Scientist: This site on a UspA domain-containing protein from Selenomonadaceae offers a strand edge beside a hydrophobic patch rimmed with charges. A binder must satisfy backbone hydrogen bonds while fitting both kinds of surface.

The target is: MMSAIKKILVPVDGSVGGCKAVDEALFIAEKCDAELDFVYVASNINKDIPSHIVFDRIWEKLSDERKARKHVKSGHIAKSILEVADEQGSDMIVMGSRGLGLLKGVLIGSVSQKVIEEAKIPVMVVK

The starting 83-residue minibinder is: NSEREVAEKEARRRVRKWYREKAKREGVSEEEVKRRFKGMKVFGRFDKDGKVQVLLDVPGSVPNNDIFDLMYRNNAKLIKNLN

Predicted complex (target, then binder):
């Protein structure tokens, strides 16, 4: 018997790929009646979309704000994502394949690859 | 066979076992279950603890409901192609 998915962690950066992952996570959360944790990791303040802009765009899409939480972290992106997942007891990570790292031309992105490699829970990378 | 080939064979064995179990649960044929996942690629690798990690490359046509059980029961990682 499959356990219900109750808590989904969604790393966000405002990129197109990140927005697709948010949309997919919103769909999954509605179907599973799951809570959402959105995590923004500041890694290069001069090149990053400000967290409040990213969160404002996401909050416009929410049907029930009481089931969603914001997390702002700084430092190593993949490590921060995994730390929040552990702290929140996430059941799944849903993330974009690009835009969470600085490497161009990488199909999955170095952040996504690191999360896939290190996570102890299911990870969906949206392309 | 390389370590990657060994892990990949195990990952495919787990997915094939899952197909059979899902077919039994739903009262349908294994071929019907496999058809829902047409185009999915299964890979495997050993993690740092020596355990096999199932990796899936899944077409966007596969509905999330069909893949959630697969992901959860195998602690799989996947790339879902929405286009």
């Amino acid at each position: 018997m499959m356990s219900a998915i109750k808590k989904i962690l969604v790393p966000v950066d405002g990129s197109v790929g990140g927005c697709k992952a948010v949309d997919e996570a919103l769909f999954i959360a509605e179907k599973c009646d799951a809570e959402l944790d959105f995590v923004y990791v500041a890694s290069n303040i001069n090149k990053d979309i400000p967290s409040h802009i990213v969160f404002d765009r996401i909050w416009e899409k929410l049907s029930d704000e009481r089931k969603a939480r914001k997390h702002v972290k700084s430092g190593h992106i993949a490590k921060s994502i995994l730390e929040v997942a552990d702290e929140q007891g996430s059941d799944m990570i849903v993330m974009g394949s690009r835009g969470l790292g600085l490497l161009k031309g990488v199909l999955i992105g170095s952040v996504s690859q690191k999360v896939i490699e290190e996570a102890k829970i299911p990870v969906m990378v949206v392309k | 066979n390389s370590e990657r080939e060994v892990a990949e064979k195990e990952a495919r064995r787990r997915v094939r076992k899952w197909y059979r179990e899902k077919a039994k649960r739903e009262g349908v044929s294994e071929e019907e279950v496999k058809r829902r996942f047409k185009g999915m690629k299964v890979f495997g690798r050993f993690d740092k603890d020596g355990k096999v990690q199932v990796l899936l490359d899944v077409p966007g046509s596969v509905p999330n409901n069909d893949i959630f059980d697969l992901m959860y029961r195998n602690n799989a990682k996947l790339i879902k192609n929405l286009n």

Colleague: Its third strand pairs with target V123, V125 and K127, while its third helix covers the patch. All structures and binding outcomes here are computed estimates, not measurements.

Scientist: Does the binder with replacements F68R and R73I bind more tightly than the start?

Colleague: No, less tightly, by prediction. F68 lies against target M2, I5, I28, M92 and M124, while R73 only grazes target M1. A charge probably suits that greasy patch poorly, but the variant has no reliable pose to confirm this.

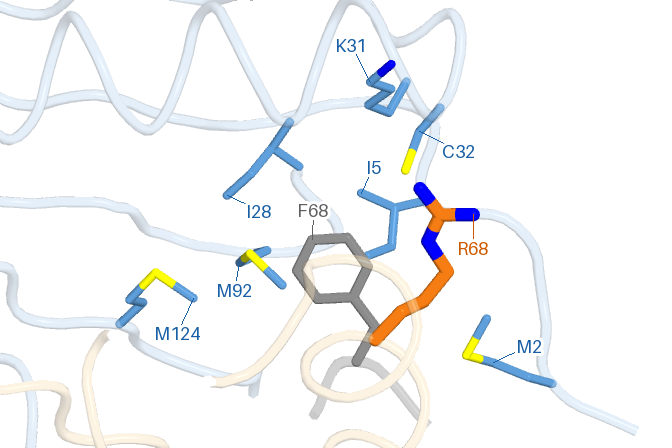
F68R laid onto the earlier pose near target I5, I28, M92 and M124, with the old side chain gray, the new orange and target residues blue. These views use one predicted model apiece and draw its polar contacts as dashes; the text goes by what most predictions agree on, which may be fewer bonds.

Scientist: Assume Y72H and K77I are introduced. Is binding predicted to drop?

Colleague: Yes, it is. Y72 touches target M2, and K77 lies along target I116, A119, P122 and V123, hydrogen-bonding to the A119 backbone. Isoleucine's side chain cannot make that bond, which may matter, though the new pose is uncertain.

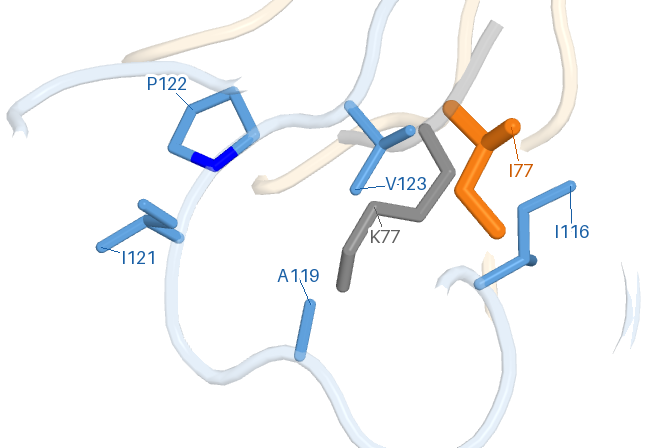
K77I beside target I116, A119, P122 and V123.

Scientist: Rate N64L, N65L and K80R together.

Colleague: Most likely very beneficial, by prediction, and this becomes the incumbent. L64 trades a hydrogen bond to target E24 for packing against E24, F27, I28 and M124. Position 65, previously unengaged, reaches target M2, F27 and K31. R80 keeps lysine's salt bridge to target E24 and adds packing there. Burying more nonpolar surface plausibly helps, but the replacements share the credit.

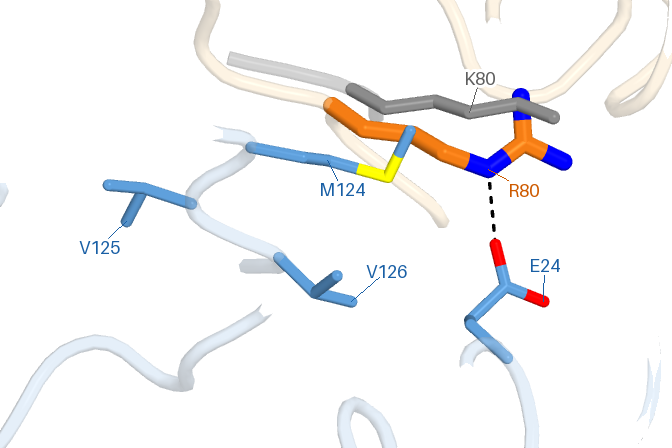
K80R beside target E24, M124, V125 and V126.

Scientist: Determine whether binding rises after F68V.

Colleague: Yes, predicted binding rises, and V68 joins the incumbent. Phenylalanine contacts target I5, I28, C32 and M92; valine touches M2 and I28, and binder N75 gains target I121. Perhaps the smaller side chain lets the helix settle better.

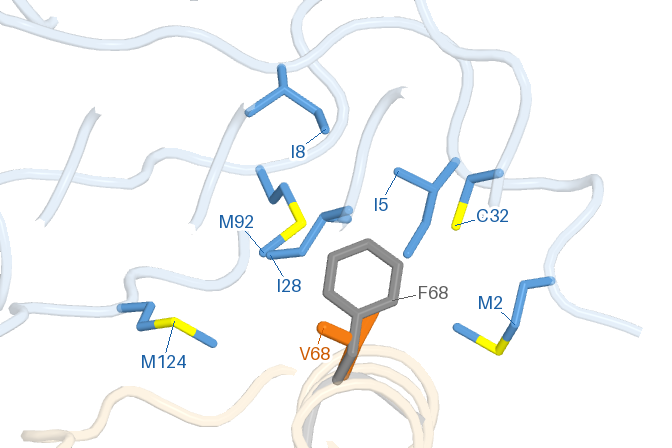
F68V among target M2, I5, I28, C32 and M92.

Scientist: Label the L56W, I67F, K77V variant as gain, loss or neutral.

Colleague: A large predicted loss. Position 56 stays off the target, and F67 rests against target M124, which isoleucine only brushes. V77 still touches target I116 but loses lysine's hydrogen bonds to the I116 and A119 backbones. The pose shifts, and binder L64 loses some packing.

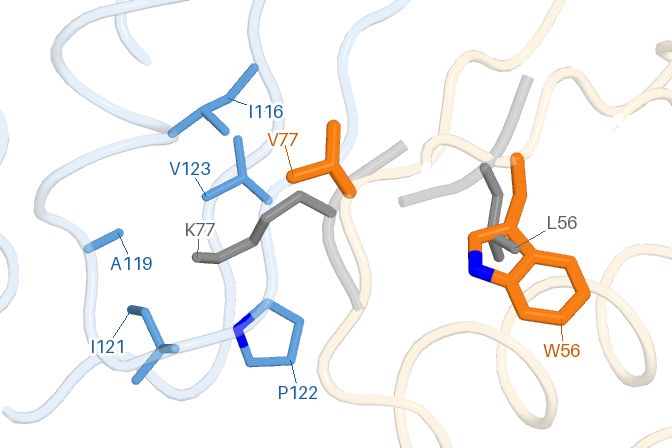
K77V and L56W, with target I116, A119, P122 and V123.

Scientist: Does D49N bind more tightly than the incumbent?

Colleague: No, about as tightly, in the model. The salt bridge to target K120 disappears, so it seems to contribute little. The incumbent keeps D49.

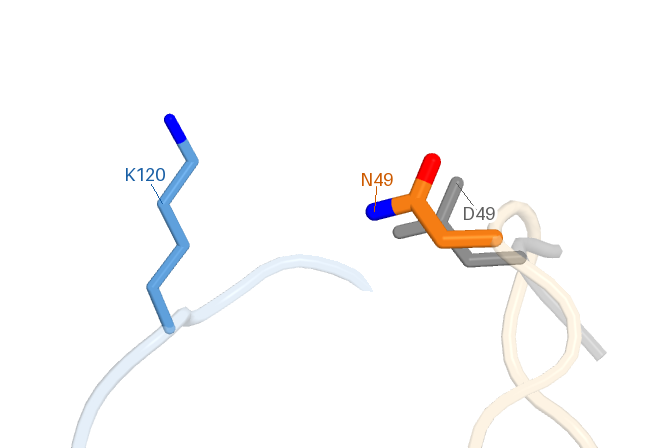
D49N beside target K120.

Scientist: Assume L64M and K77Y are introduced. Is binding predicted to drop?

Colleague: Yes, sharply. M64 keeps target F27 and I28 but loses E24 and M124. Y77 packs against target L103, I116 and V123 without lysine's hydrogen bonds. Either replacement could be responsible.

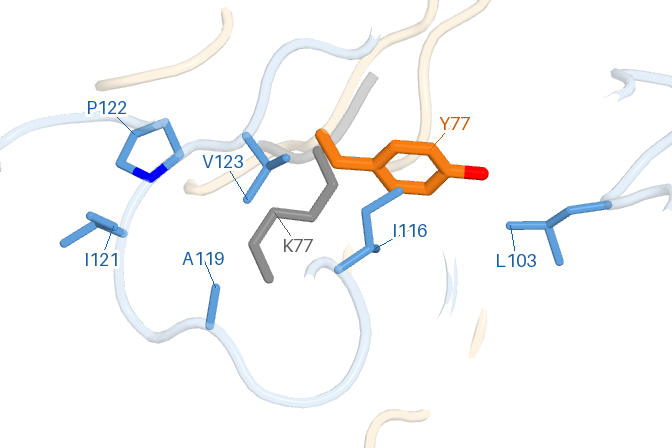
K77Y near target L103, I116, A119 and V123.

Scientist: Rate D49P, L56K and A76G.

Colleague: Very harmful, the prediction suggests, with no dependable pose. In the incumbent, D49 pairs with target K120, L56 makes no lasting contact, and A76 bonds backbone to backbone with target V123. Glycine might loosen that strand, or the other replacements might disturb the fold.

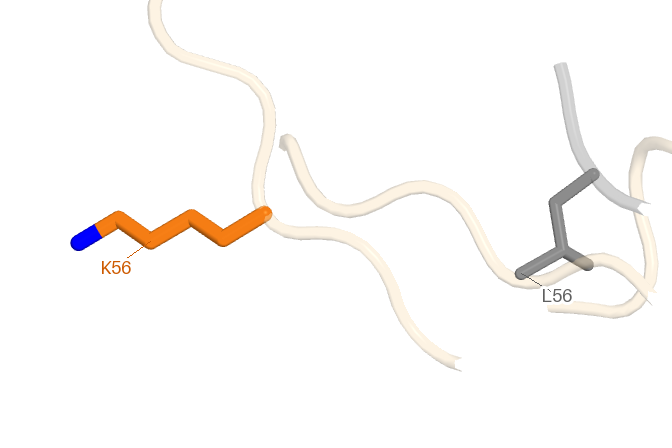
L56K laid onto the earlier pose, with no target residue near enough to draw.

Scientist: Determine whether binding rises after L65S and Y72M.

Colleague: No, it is predicted to fall. Serine gives up leucine's contacts with target F27 and K31, while position 72 moves from target A4 and I5 to I5, M92 and P122. The lost leucine packing is a plausible cause.

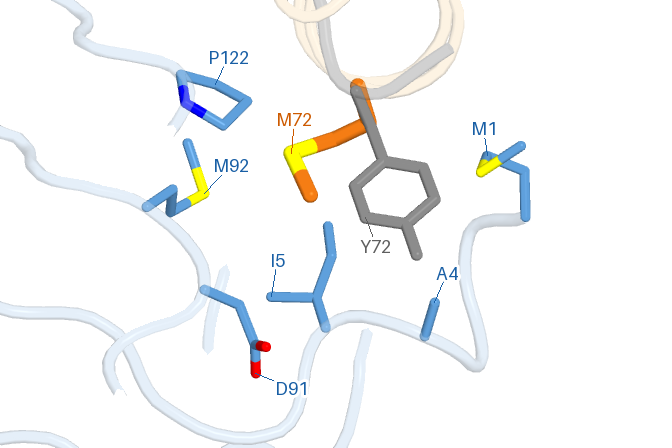
Y72M near target A4, I5, M92 and P122.

Scientist: Label F43I, L78Y and L82Y: gain, loss or neutral?

Colleague: A large computed loss. Position 43 stays unengaged. Y78 keeps its strand pairing but loses target M124. Y82 adds a hydrogen bond to target E24 but loses K20. Binder A76 also loses its bond to target V123, so bulky rings may seat the strand poorly.

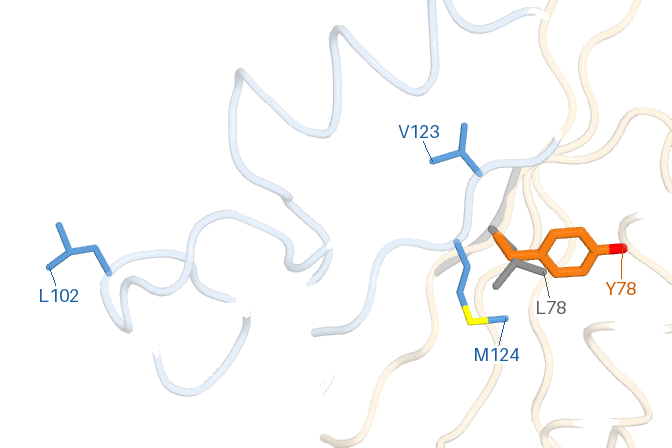
L78Y near target L102, V123 and M124.

Scientist: Does R80K bind more tightly than the incumbent?

Colleague: No, less tightly, as modelled. Lysine retains the backbone bonds, the contact with target M124 and the salt bridge to target E24, but no longer packs against E24. This trial isolates arginine's advantage, which may come from its broad, flat end.

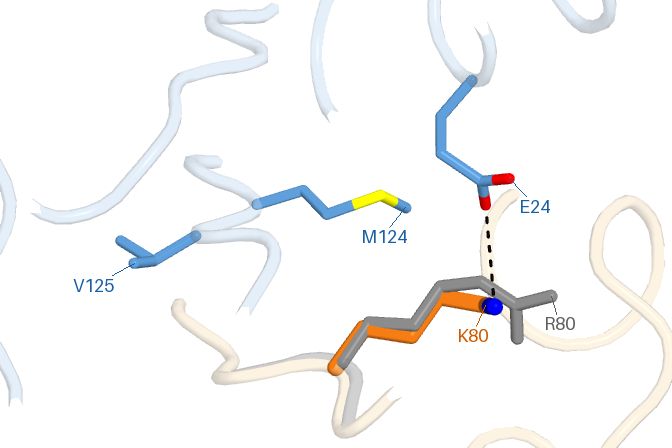
R80K beside target E24, M124 and V125.

Scientist: Assume K77M is introduced. Is binding predicted to drop?

Colleague: Yes, steeply. Methionine preserves the packing against target I116, A119, P122 and V123 but cannot donate hydrogen bonds to the I116 and A119 backbones. Binder N75 also loses target K120 and I121. Lysine's ammonium group apparently anchors this region by capping carbonyls at the end of a target helix.

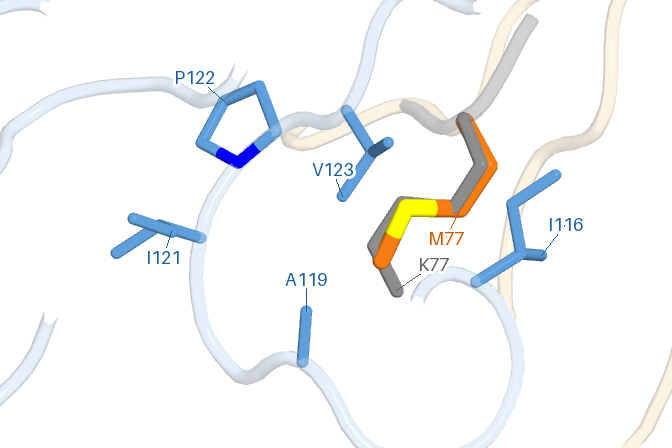
K77M beside target I116, A119, I121, P122 and V123.

Scientist: Rate V62I, L78V and I79E.

Colleague: Most likely neutral, by prediction, so the incumbent stands. Position 62 remains off the interface, and V78 keeps its strand bonds and its contact with target M124. E79 loses target I108 but forms a salt bridge with K127, possibly an even trade.

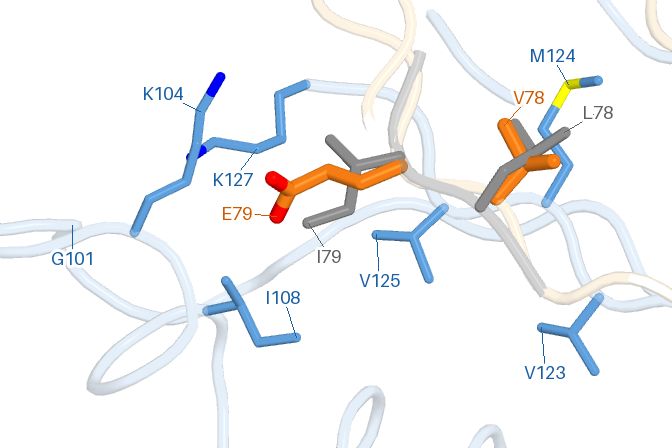
I79E and L78V near target I108, M124 and K127.

Scientist: Determine whether binding rises after Y72M and L78A.

Colleague: Yes, it rises in the prediction, and both enter the incumbent. M72 touches target S3, I5 and P122, where tyrosine touches A4 and I5. A78 loses target M124 but stays paired. Binder V68 gains target M92, and binder D69 hydrogen-bonds to target S3. The helix may sit better, but neither replacement is isolated, and Y72M also appears in the weaker L65S variant.

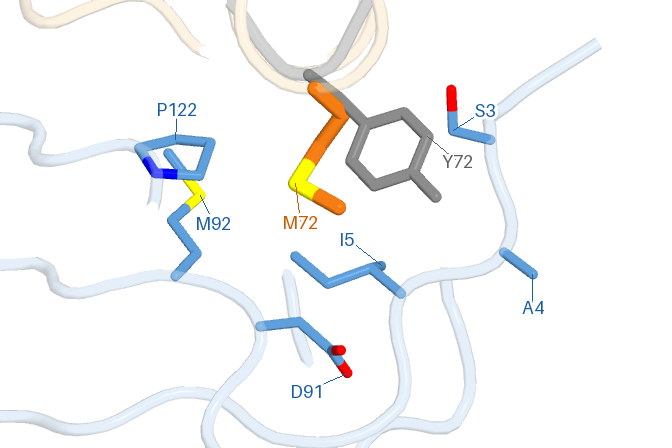
Y72M near target S3, A4, I5 and P122.

Scientist: Label K48M, L64F and D69L: gain, loss or neutral?

Colleague: A large predicted loss. M48 forfeits a salt bridge to target E118. L69 gives up hydrogen bonds to target S3 and only skims M1. F64 touches the same residues as leucine, but neighboring binder L65 loses target F27, perhaps through crowding.

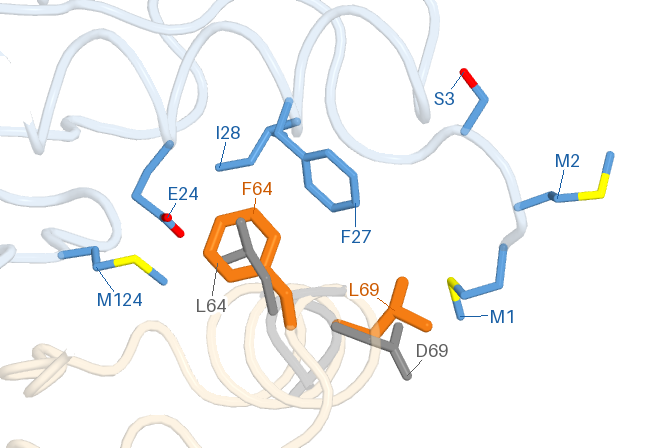
L64F and D69L near target M1, S3, F27 and I28.

Scientist: Does the L64R, I79Y, L82N variant bind more tightly than the incumbent?

Colleague: No, it is expected to bind far less tightly, in a different pose. R64 leaves the patch around target F27 and forms a salt bridge with D91. Position 79 loses target V106, I108 and K127, and position 82 loses target K20, E24, V126 and K127. The new charge pair apparently cannot compensate.

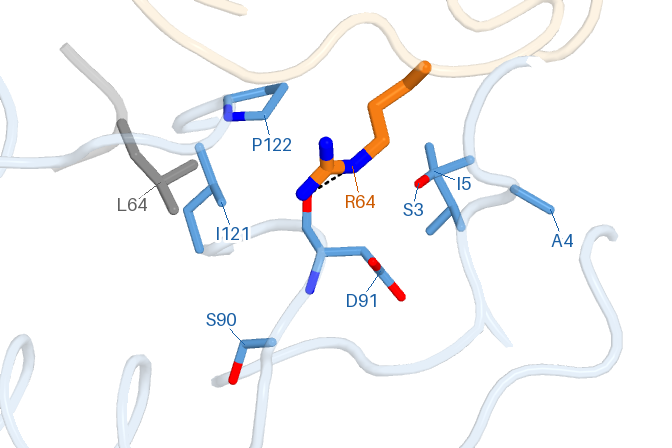
L64R with the old binder laid onto the new pose, near target S3, I5, D91 and P122.

Scientist: Which design ranks best overall?

Colleague: The one carrying N64L, N65L, F68V, Y72M, L78A and K80R. It has a confidently modelled interface and is predicted to bind far better than the start.

Its sequence is: NSEREVAEKEARRRVRKWYREKAKREGVSEEEVKRRFKGMKVFGRFDKDGKVQVLLDVPGSVPLLDIVDLMMRNNAKAIRNLN

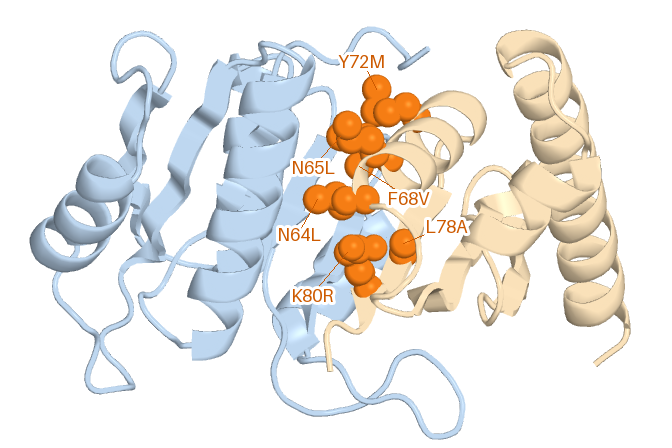
The final complex, with the target pale blue, the binder pale orange and side chains that differ from the start as orange spheres.

Scientist: What does this target want from a binder?

Colleague: The predictions favor a strand paired with target V123, V125 and K127 through binder positions 76, 78, 80 and 82. Single replacements support lysine at 77, bonding to the target I116 and A119 backbones, arginine at 80 against target E24, and valine over phenylalanine at 68. Combined replacements point to leucines at 64 and 65 over target F27, methionine at 72 together with alanine at 78, and keeping leucine at 82. The salt bridge from binder D49 looks dispensable.

The predictions argue against uncharged replacements at 77, even one that preserves the packing. Less certainly, since these come in combinations, they disfavor arginine at 64 or 68, serine at 65, and aromatic rings at 64, 78, 79 or 82.